Designing a minibinder for a MarR-type protein

Our target is an HTH marR-type domain-containing protein from Bacillota, a member of a family of helix-turn-helix transcriptional regulators. The sequence we use may be just one domain of it.

Target sequence: MDNEALFHKFVTFTTAVHEVTHELTKDIKPDDITPVQYSILEYIAVSQPVTLSQISDCKHISMPNTSRELKKLTEKNLCEKFNVAEDRRKQLIRLSEAGQTMMDGAFQRIGRRFLERIKDASSEELEDIQRALDVLQSKVFYGE

We start from this 74-residue minibinder: SSRREEIADRFTDLYYRLAEKIPKASGAEQRKLFRLFLQFDSARYGFEYRGYDADDEDYLDDKFALLGKVERAL

Predicted structure:
């Protein structure tokens, strides 16, 4: 497969990822949280502890808008800031206990939906999926 | 809104232009365009599928800024 054909296959793959991810995650967000706020919570849940700039970069939201949403999430007791012992001015962000409980519940529901989609996969097929994910992470998504 | 529709149309146009250009580029240019494609595709997913509130003008401005960044790279 040449490089052009491989890239077009990757584009097709990313489109399928978006469709599937949407189906796995729809209707899980609580009504009292905005979609942007929920997206930030999802990122913190998988990557915590994080900085404000990491959130801004990941979500493609300006620093002022990110700061505004984080303040709202903190006021809702879903996130909290803390300092590392080595640098009291460096603030990191993590989920609060309530935020962690919310996101654990959401991910559990997403996980059940995912397992239903692959319920008929053989042990060999599951290992193939794992190898494919490992290769993609190391060769496509880690690279700068 | 018409701003949301404009953003969606520009996401689609620039997505295909990036996808066409990347395999024809090489070296540092190709790596730069690919990093931008990943950022752009992630933002498009958030806008189109996650229901990022397109009626909030501040977030529409962020999307216009990203669209401009991609246009300048092309």
């Amino acid at each position: 497969m040449d490089n052009e054909a491989l890239f077009h296959k990757f584009v097709t793959f990313t489109t399928a990822v978006h469709e599937v991810t949407h189906e796995l995650t729809k209707d899980i967000k609580p009504d009292d949280i905005t979609p942007v706020q929920y997206s930030i919570l999802e990122y913190i849940a998988v990557s915590q502890p994080v900085t404000l700039s990491q959130i801004s970069d990941c979500k493609h939201i300006s620093m002022p808008n990110t700061s505004r949403e984080l303040k709202k999430l903190t006021e809702k007791n879903l996130c909290e800031k803390f300092n590392v012992a080595e640098d009291r001015r460096k603030q990191l962000i993590r989920l609060s206990e309530a935020g962690q409980t919310m996101m654990d519940g959401a991910f559990q529901r997403i996980g059940r939906r995912f397992l239903e989609r692959i319920k008929d996969a053989s042990s060999e097929e599951l290992e193939d999926i794992q190898r494919a994910l490992d290769v993609l992470q190391s060769k496509v998504f880690y690279g700068e | 809104s018409s701003r949301r529709e404009e953003i969606a149309d520009r996401f689609t146009d620039l997505y295909y232009r990036l996808a066409e250009k990347i395999p024809k580029a090489s070296g540092a240019e190709q790596r730069k365009l690919f990093r931008l494609f990943l950022q752009f595709d992630s933002a498009r997913y958030g806008f189109e599928y996650r229901g990022y509130d397109a009626d909030d003008e501040d977030y529409l401005d962020d999307k216009f800024a990203l669209l401009g960044k991609v246009e300048r790279a092309l």

The site has three parts. The target's first helix presents a greasy patch at F7, F10 and V11, joined by V140 and F141 from the far end of the chain. Further along that helix come H18 and H22. Then there is a more polar region, taking in P35, V36, the H60 to S62 loop, N65 and R68.

Every structure and every outcome we look at is computed, and none is measured. Substitutions are always in the binder, and each mutant is built on and compared with the current lead, which at first is the starting design.

Mutant 1. With S42T, computed binding is about the same. This helix 2 position holds no lasting contact with the target as either serine or threonine, so the extra methyl group appears to have little to work with. Some contacts shift elsewhere, with little net effect, and we keep serine.

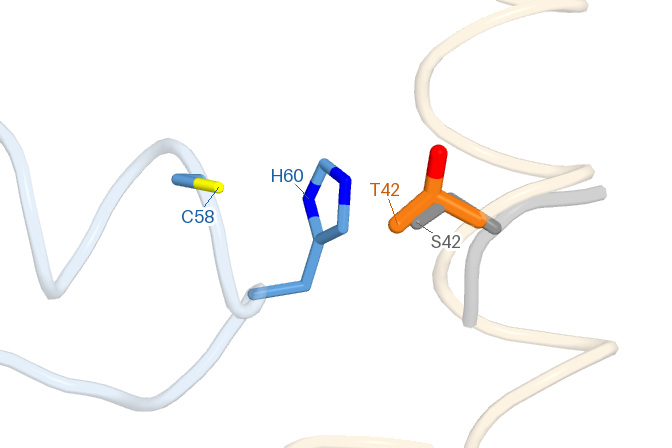
S42T near target C58 and H60, with the old side chain in gray, the new one in orange and target residues in blue. These views use one predicted model apiece and draw its polar contacts as dashes; the text follows the consensus of the predictions, so the two can differ.

Mutant 2. Y52E is a better predicted binder. The loop tyrosine lies against target P35, S39 and K59, hydrogen bonding to the last two. Glutamate keeps P35 and the bond to S39, gives up K59 and picks up V36. A smaller, flexible polar group may fit here more easily, although the contacts alone do not settle why. This becomes the current lead.

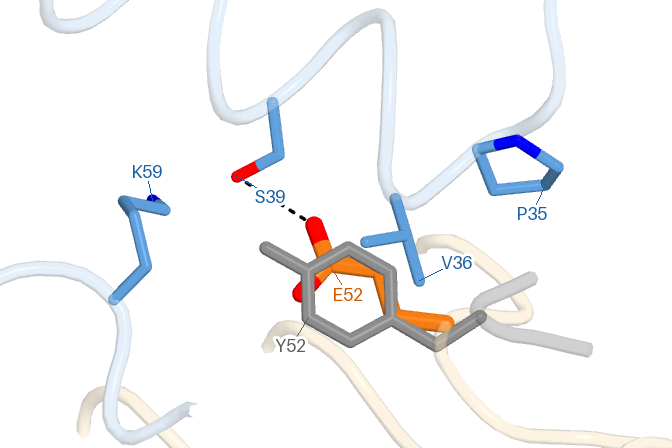
Y52E with target P35, V36, S39 and K59.

Mutant 3. A19V ranks higher. Alanine in helix 1 only grazes target F7 and V11, while valine sits snugly against both. The binder's Y15 lets go of V11, but the likely benefit is that two added methyl groups fill space over a hydrophobic patch. We carry V19 forward alongside E52.

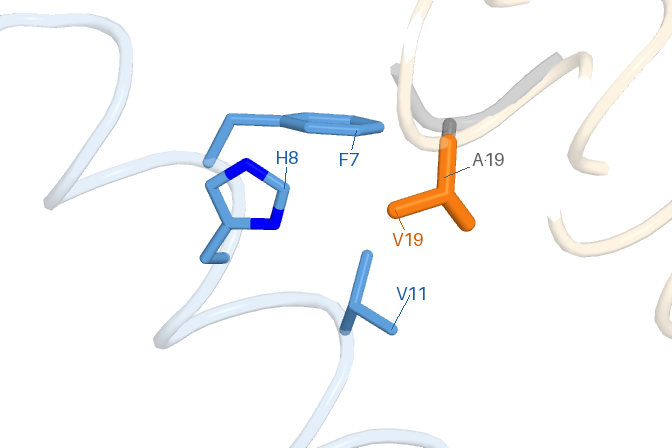
A19V with target F7, H8 and V11.

Mutant 4. Y45F is predicted to be harmless. In helix 2, tyrosine rests on target H18 and T21 and hydrogen bonds to the backbone of H22. Phenylalanine loses that bond and keeps the packing, which suggests that the ring matters more than its hydroxyl. With nothing gained, tyrosine stays.

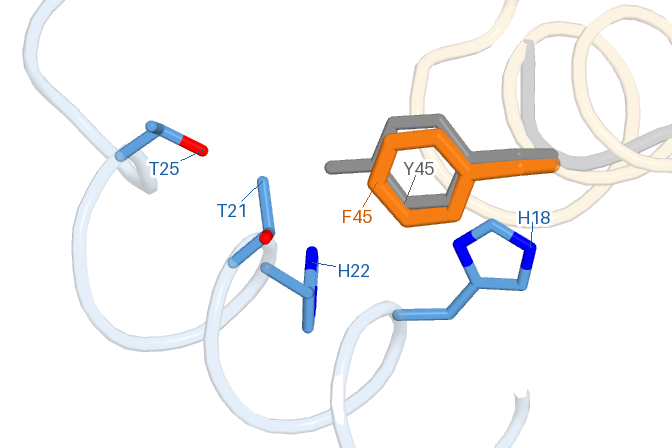
Y45F with target H18, T21, H22 and T25.

Mutant 5. With D62R, computed binding goes down. Aspartate in helix 3 hydrogen bonds to target N65 and to both the side chain and backbone of S62. Arginine lies along target H60 and I61 without those bonds, and the binder's D58 also loses its salt bridge to target R68. New hydrogen bonds form nearby, but they apparently cannot replace a network built around a short hydrogen-bond acceptor. We keep D62.

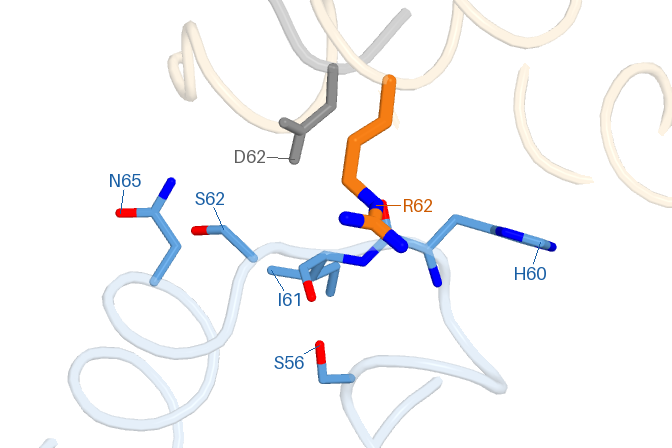
D62R with target S56, H60, I61, S62 and N65.

Mutant 6. Y49L ranks about level with the current lead. The helix 2 tyrosine covers target H18, E19 and H22, whereas leucine just brushes the two histidines. So this ring seems to contribute little, which reminds us that a visible contact need not be an important one. The substitution is not adopted.

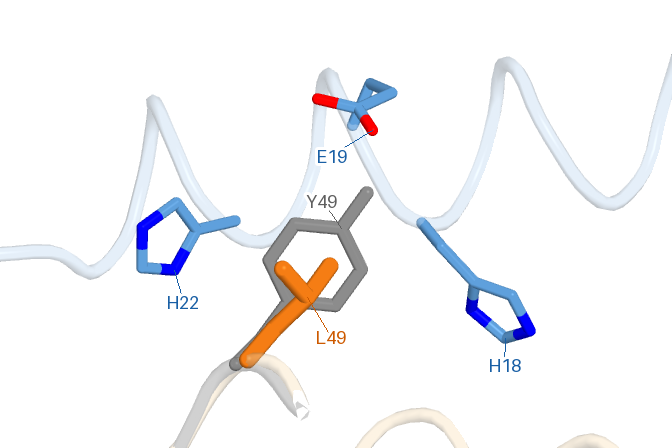
Y49L with target H18, E19 and H22.

Mutant 7. Y45R is a far poorer predicted binder. Tyrosine sits on target H18 and T21 and reaches the H22 backbone, but with arginine the complex cannot be modelled reliably, so we have no new contacts to inspect. Since phenylalanine is tolerated, we can infer that this spot prefers a flat, neutral ring to a flexible positive charge. Y45 remains.

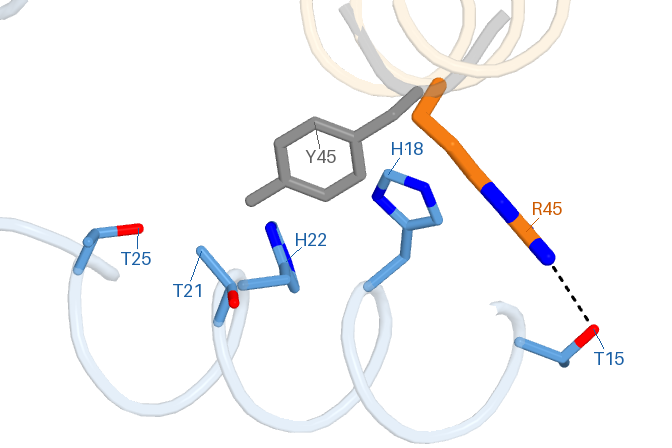
Y45R with target T15, H18, T21, H22 and T25.

Mutant 8. Q39K leaves computed binding essentially unchanged. Glutamine in helix 2 touches target H60, and the pair also share a hydrogen bond involving the backbone. Lysine keeps the touch without the bond, so a long side chain lying against the histidine may be enough. We stay with glutamine.

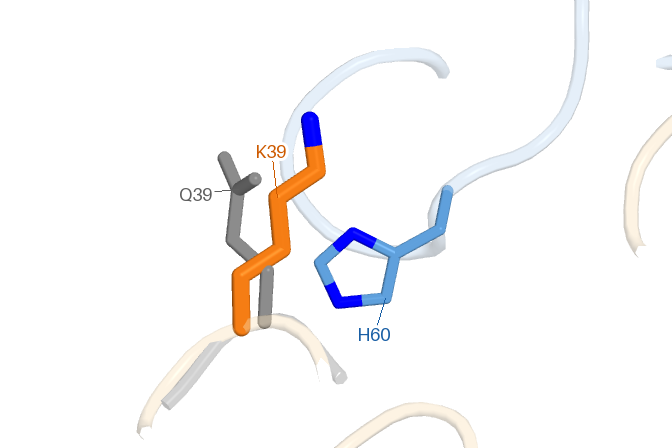
Q39K with target H60.

Mutant 9. K24R is predicted to be harmless. Lysine in helix 1 makes only glancing contact with target E4, and arginine makes none that persists. Both are positive, yet neither forms a salt bridge with that glutamate, so the position looks peripheral. The current lead stands.

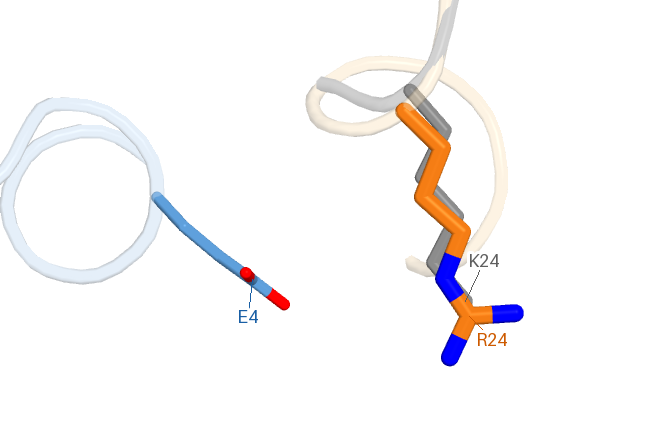
K24R with target E4.

Mutant 10. L66Q ranks lower. Leucine in helix 3 has no regular partner on the target, while glutamine comes to rest against H60. We gain a contact and still lose ground, so the contacts do not explain the result. Perhaps leucine supports the binder's own fold in a way that a polar residue cannot. We keep it.

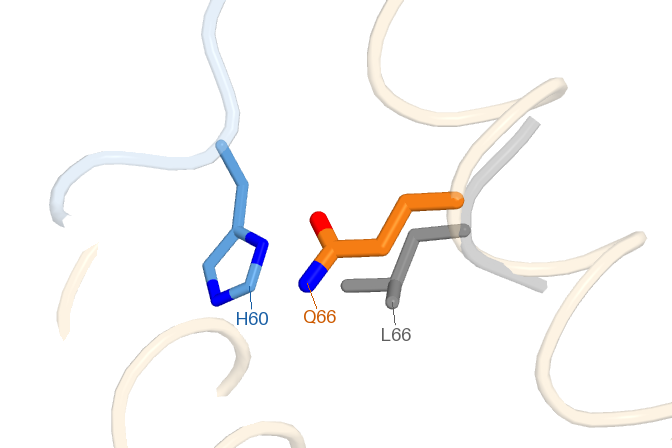
L66Q with target H60.

Mutant 11. With G51V, computed binding hardly moves. Glycine and valine both skim target P35 from the binder's loop. Elsewhere, binder E52 slips off P35 and binder D58 loses its backbone hydrogen bond with target N65. The loop appears to tolerate the added bulk without profiting from it, and glycine stays.

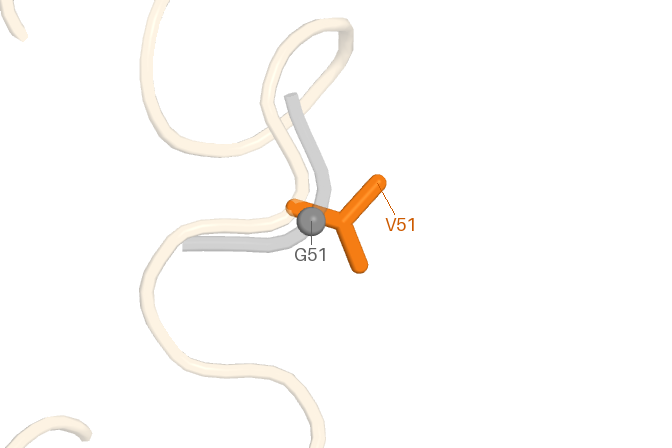
Close-up of G51V, with no target residue near enough to be drawn.

Mutant 12. P23V+D41E+L66S is predicted to be very harmful. Valine in helix 1 meets target E4 and F7 just as proline does. The longer E41 in helix 2 keeps the hydrogen bond to target H18 but no longer nestles against it, and S66 gains a hydrogen bond to target H60. Among other shifts, binder L38 comes away from target F10. A polar residue at 66 echoes mutant 10, but we cannot assign the damage to any one substitution. All three are dropped.

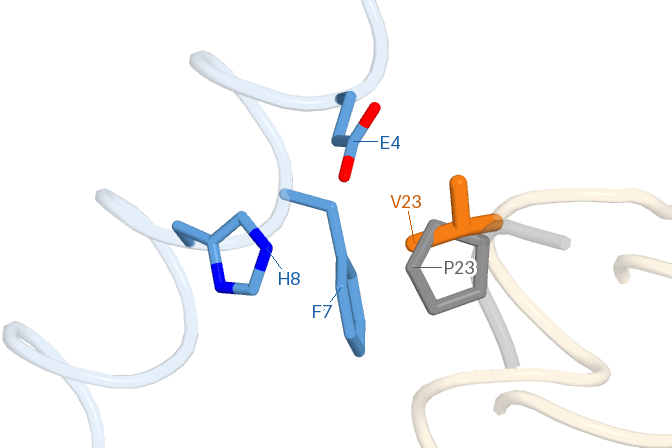
P23V with target E4, F7 and H8.

Mutant 13. With F34I+F37V+D58Q, computed binding goes down sharply. In helix 2, F34 spans target F7, F10 and V140, and F37 lightly meets F10 and V11; their smaller replacements hold on to none of these. In helix 3, Q58 leans on target N65 but forfeits aspartate's backbone hydrogen bond there and its salt bridge to R68. Both hydrophobic cover and charge pairing suffer, and we cannot separate their costs. The current lead is unchanged.

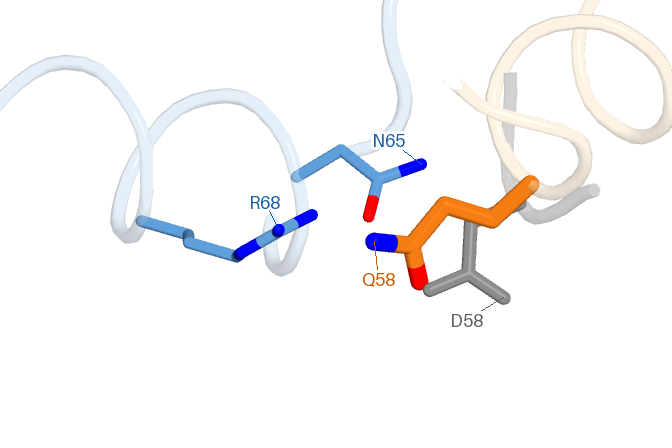
D58Q with target N65 and R68.

Mutant 14. I22V+G46Q+R50A is a better predicted binder. V22 in helix 1 keeps isoleucine's contact with target F7. In helix 2, Q46 just reaches target K59, where glycine has no partner, and A50 trades arginine's salt bridge with target E42 for a faint touch on P35. Binder F37 now settles onto target F7, F10 and V11, while binder Y45, E52 and Y59 each shed some packing. Better seating on the hydrophobic patch may explain the gain, and replacing glycine could steady the helix, but no single substitution can take the credit. All three join the current lead.

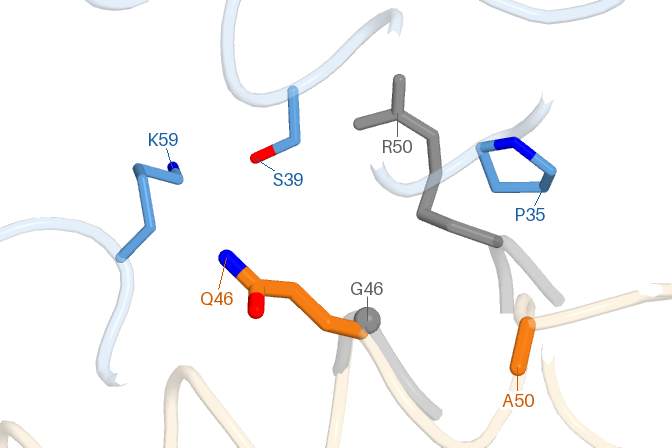
R50A and G46Q with target P35, S39 and K59, the old binder laid onto the new pose.

Mutant 15. F34N+Y45T+Y59I ranks far lower. The small, polar N34 keeps only a trace of contact with target F7, abandoning F10 and V140. T45 still meets target H18 but loses the bond to the H22 backbone, and I59 in helix 3 touches target V36 as tyrosine does. Binder F37 also parts from target V11. Uncovering the hydrophobic patch is a plausible cause, but three aromatic rings disappear together, so the blame is uncertain. We keep none of these substitutions.

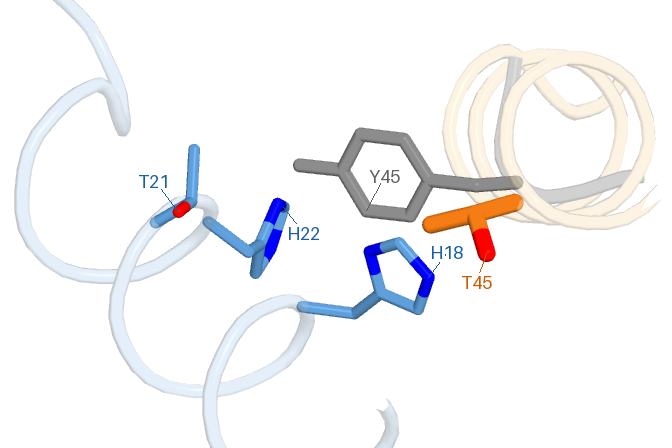
Y45T with target H18, T21 and H22.

Mutant 16. F37I is a much poorer predicted binder. Phenylalanine lies across target F7, F10 and V11, and with isoleucine no trustworthy arrangement of the complex emerges. This substitution comes alone, so we learn that being hydrophobic is not enough here. The patch probably needs the reach and broad face of the ring, which also fits the lost contacts of valine in mutant 13. F37 stays.

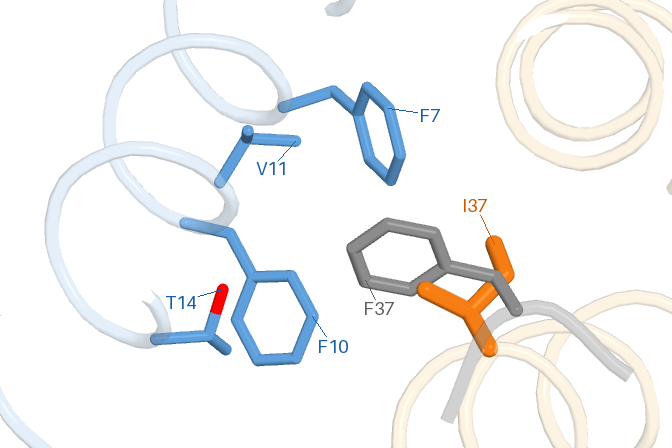
F37I with target F7, F10, V11 and T14.

Mutant 17. D58I is predicted to be harmful. Isoleucine keeps the backbone hydrogen bond with target N65 and adds packing there, but it cannot form aspartate's salt bridge to target R68. The binder's loop also loses contacts with target T34 and V36. The missing charge pair is the likeliest cause, and glutamine lacks it too in mutant 13. We retain aspartate.

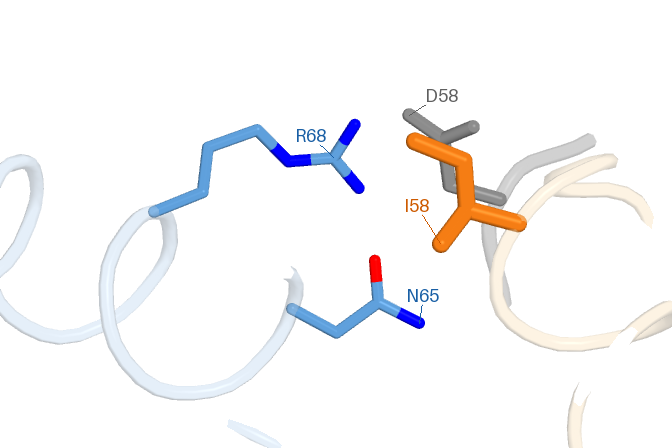
D58I with target N65 and R68.

Mutant 18. Y45F, now on the newer background, again ranks about the same. Phenylalanine stays on target H18 and exchanges the hydrogen bond to the H22 backbone for packing against H22, while binder L38 drifts off target F141. Once more the hydroxyl looks dispensable, and the current lead keeps its tyrosine.

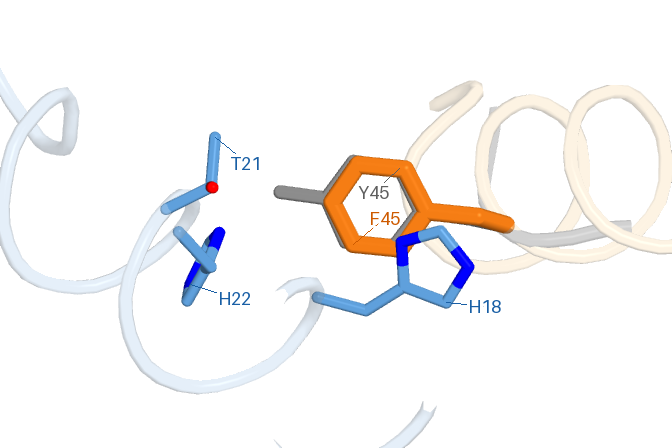
Y45F with target H18, T21 and H22.

The best design overall is therefore mutant 14, which carries A19V+I22V+G46Q+R50A+Y52E. It is a far better predicted binder than the starting design, and its interface is modelled with confidence.

Final sequence: SSRREEIADRFTDLYYRLVEKVPKASGAEQRKLFRLFLQFDSARYQFEYAGEDADDEDYLDDKFALLGKVERAL

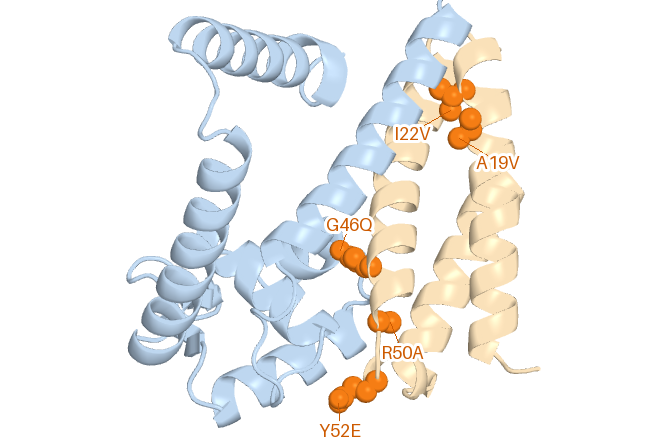
The whole final complex, with the target in pale blue, the binder in pale orange and the side chains that differ from the start as orange spheres.

So what does this target want? Above all, the predictions favor close hydrophobic cover of its F7, F10 and V11 patch. That means phenylalanine at binder position 37 and valine rather than alanine at 19, with V22, P23, F34 and L38 completing the surface. F34 looks worth keeping, although we only see it replaced alongside other substitutions. Against target H18, the predictions favor an aromatic ring at binder position 45, with or without a hydroxyl, and binder D41 adds a hydrogen bond.

In the polar region, they favor short acidic side chains: binder D58 to pair with target R68, and binder D62 to hydrogen bond with target S62 and N65. Glutamate is preferred to tyrosine at binder position 52, near target T34 to V36. Binder positions 24, 39, 42, 49 and 51 tolerate the substitutions tried. Finally, the predictions argue against a smaller branched side chain at 37, arginine at 45 or 62, loss of the charge at 58, and a polar replacement for leucine at 66, even one that adds a contact.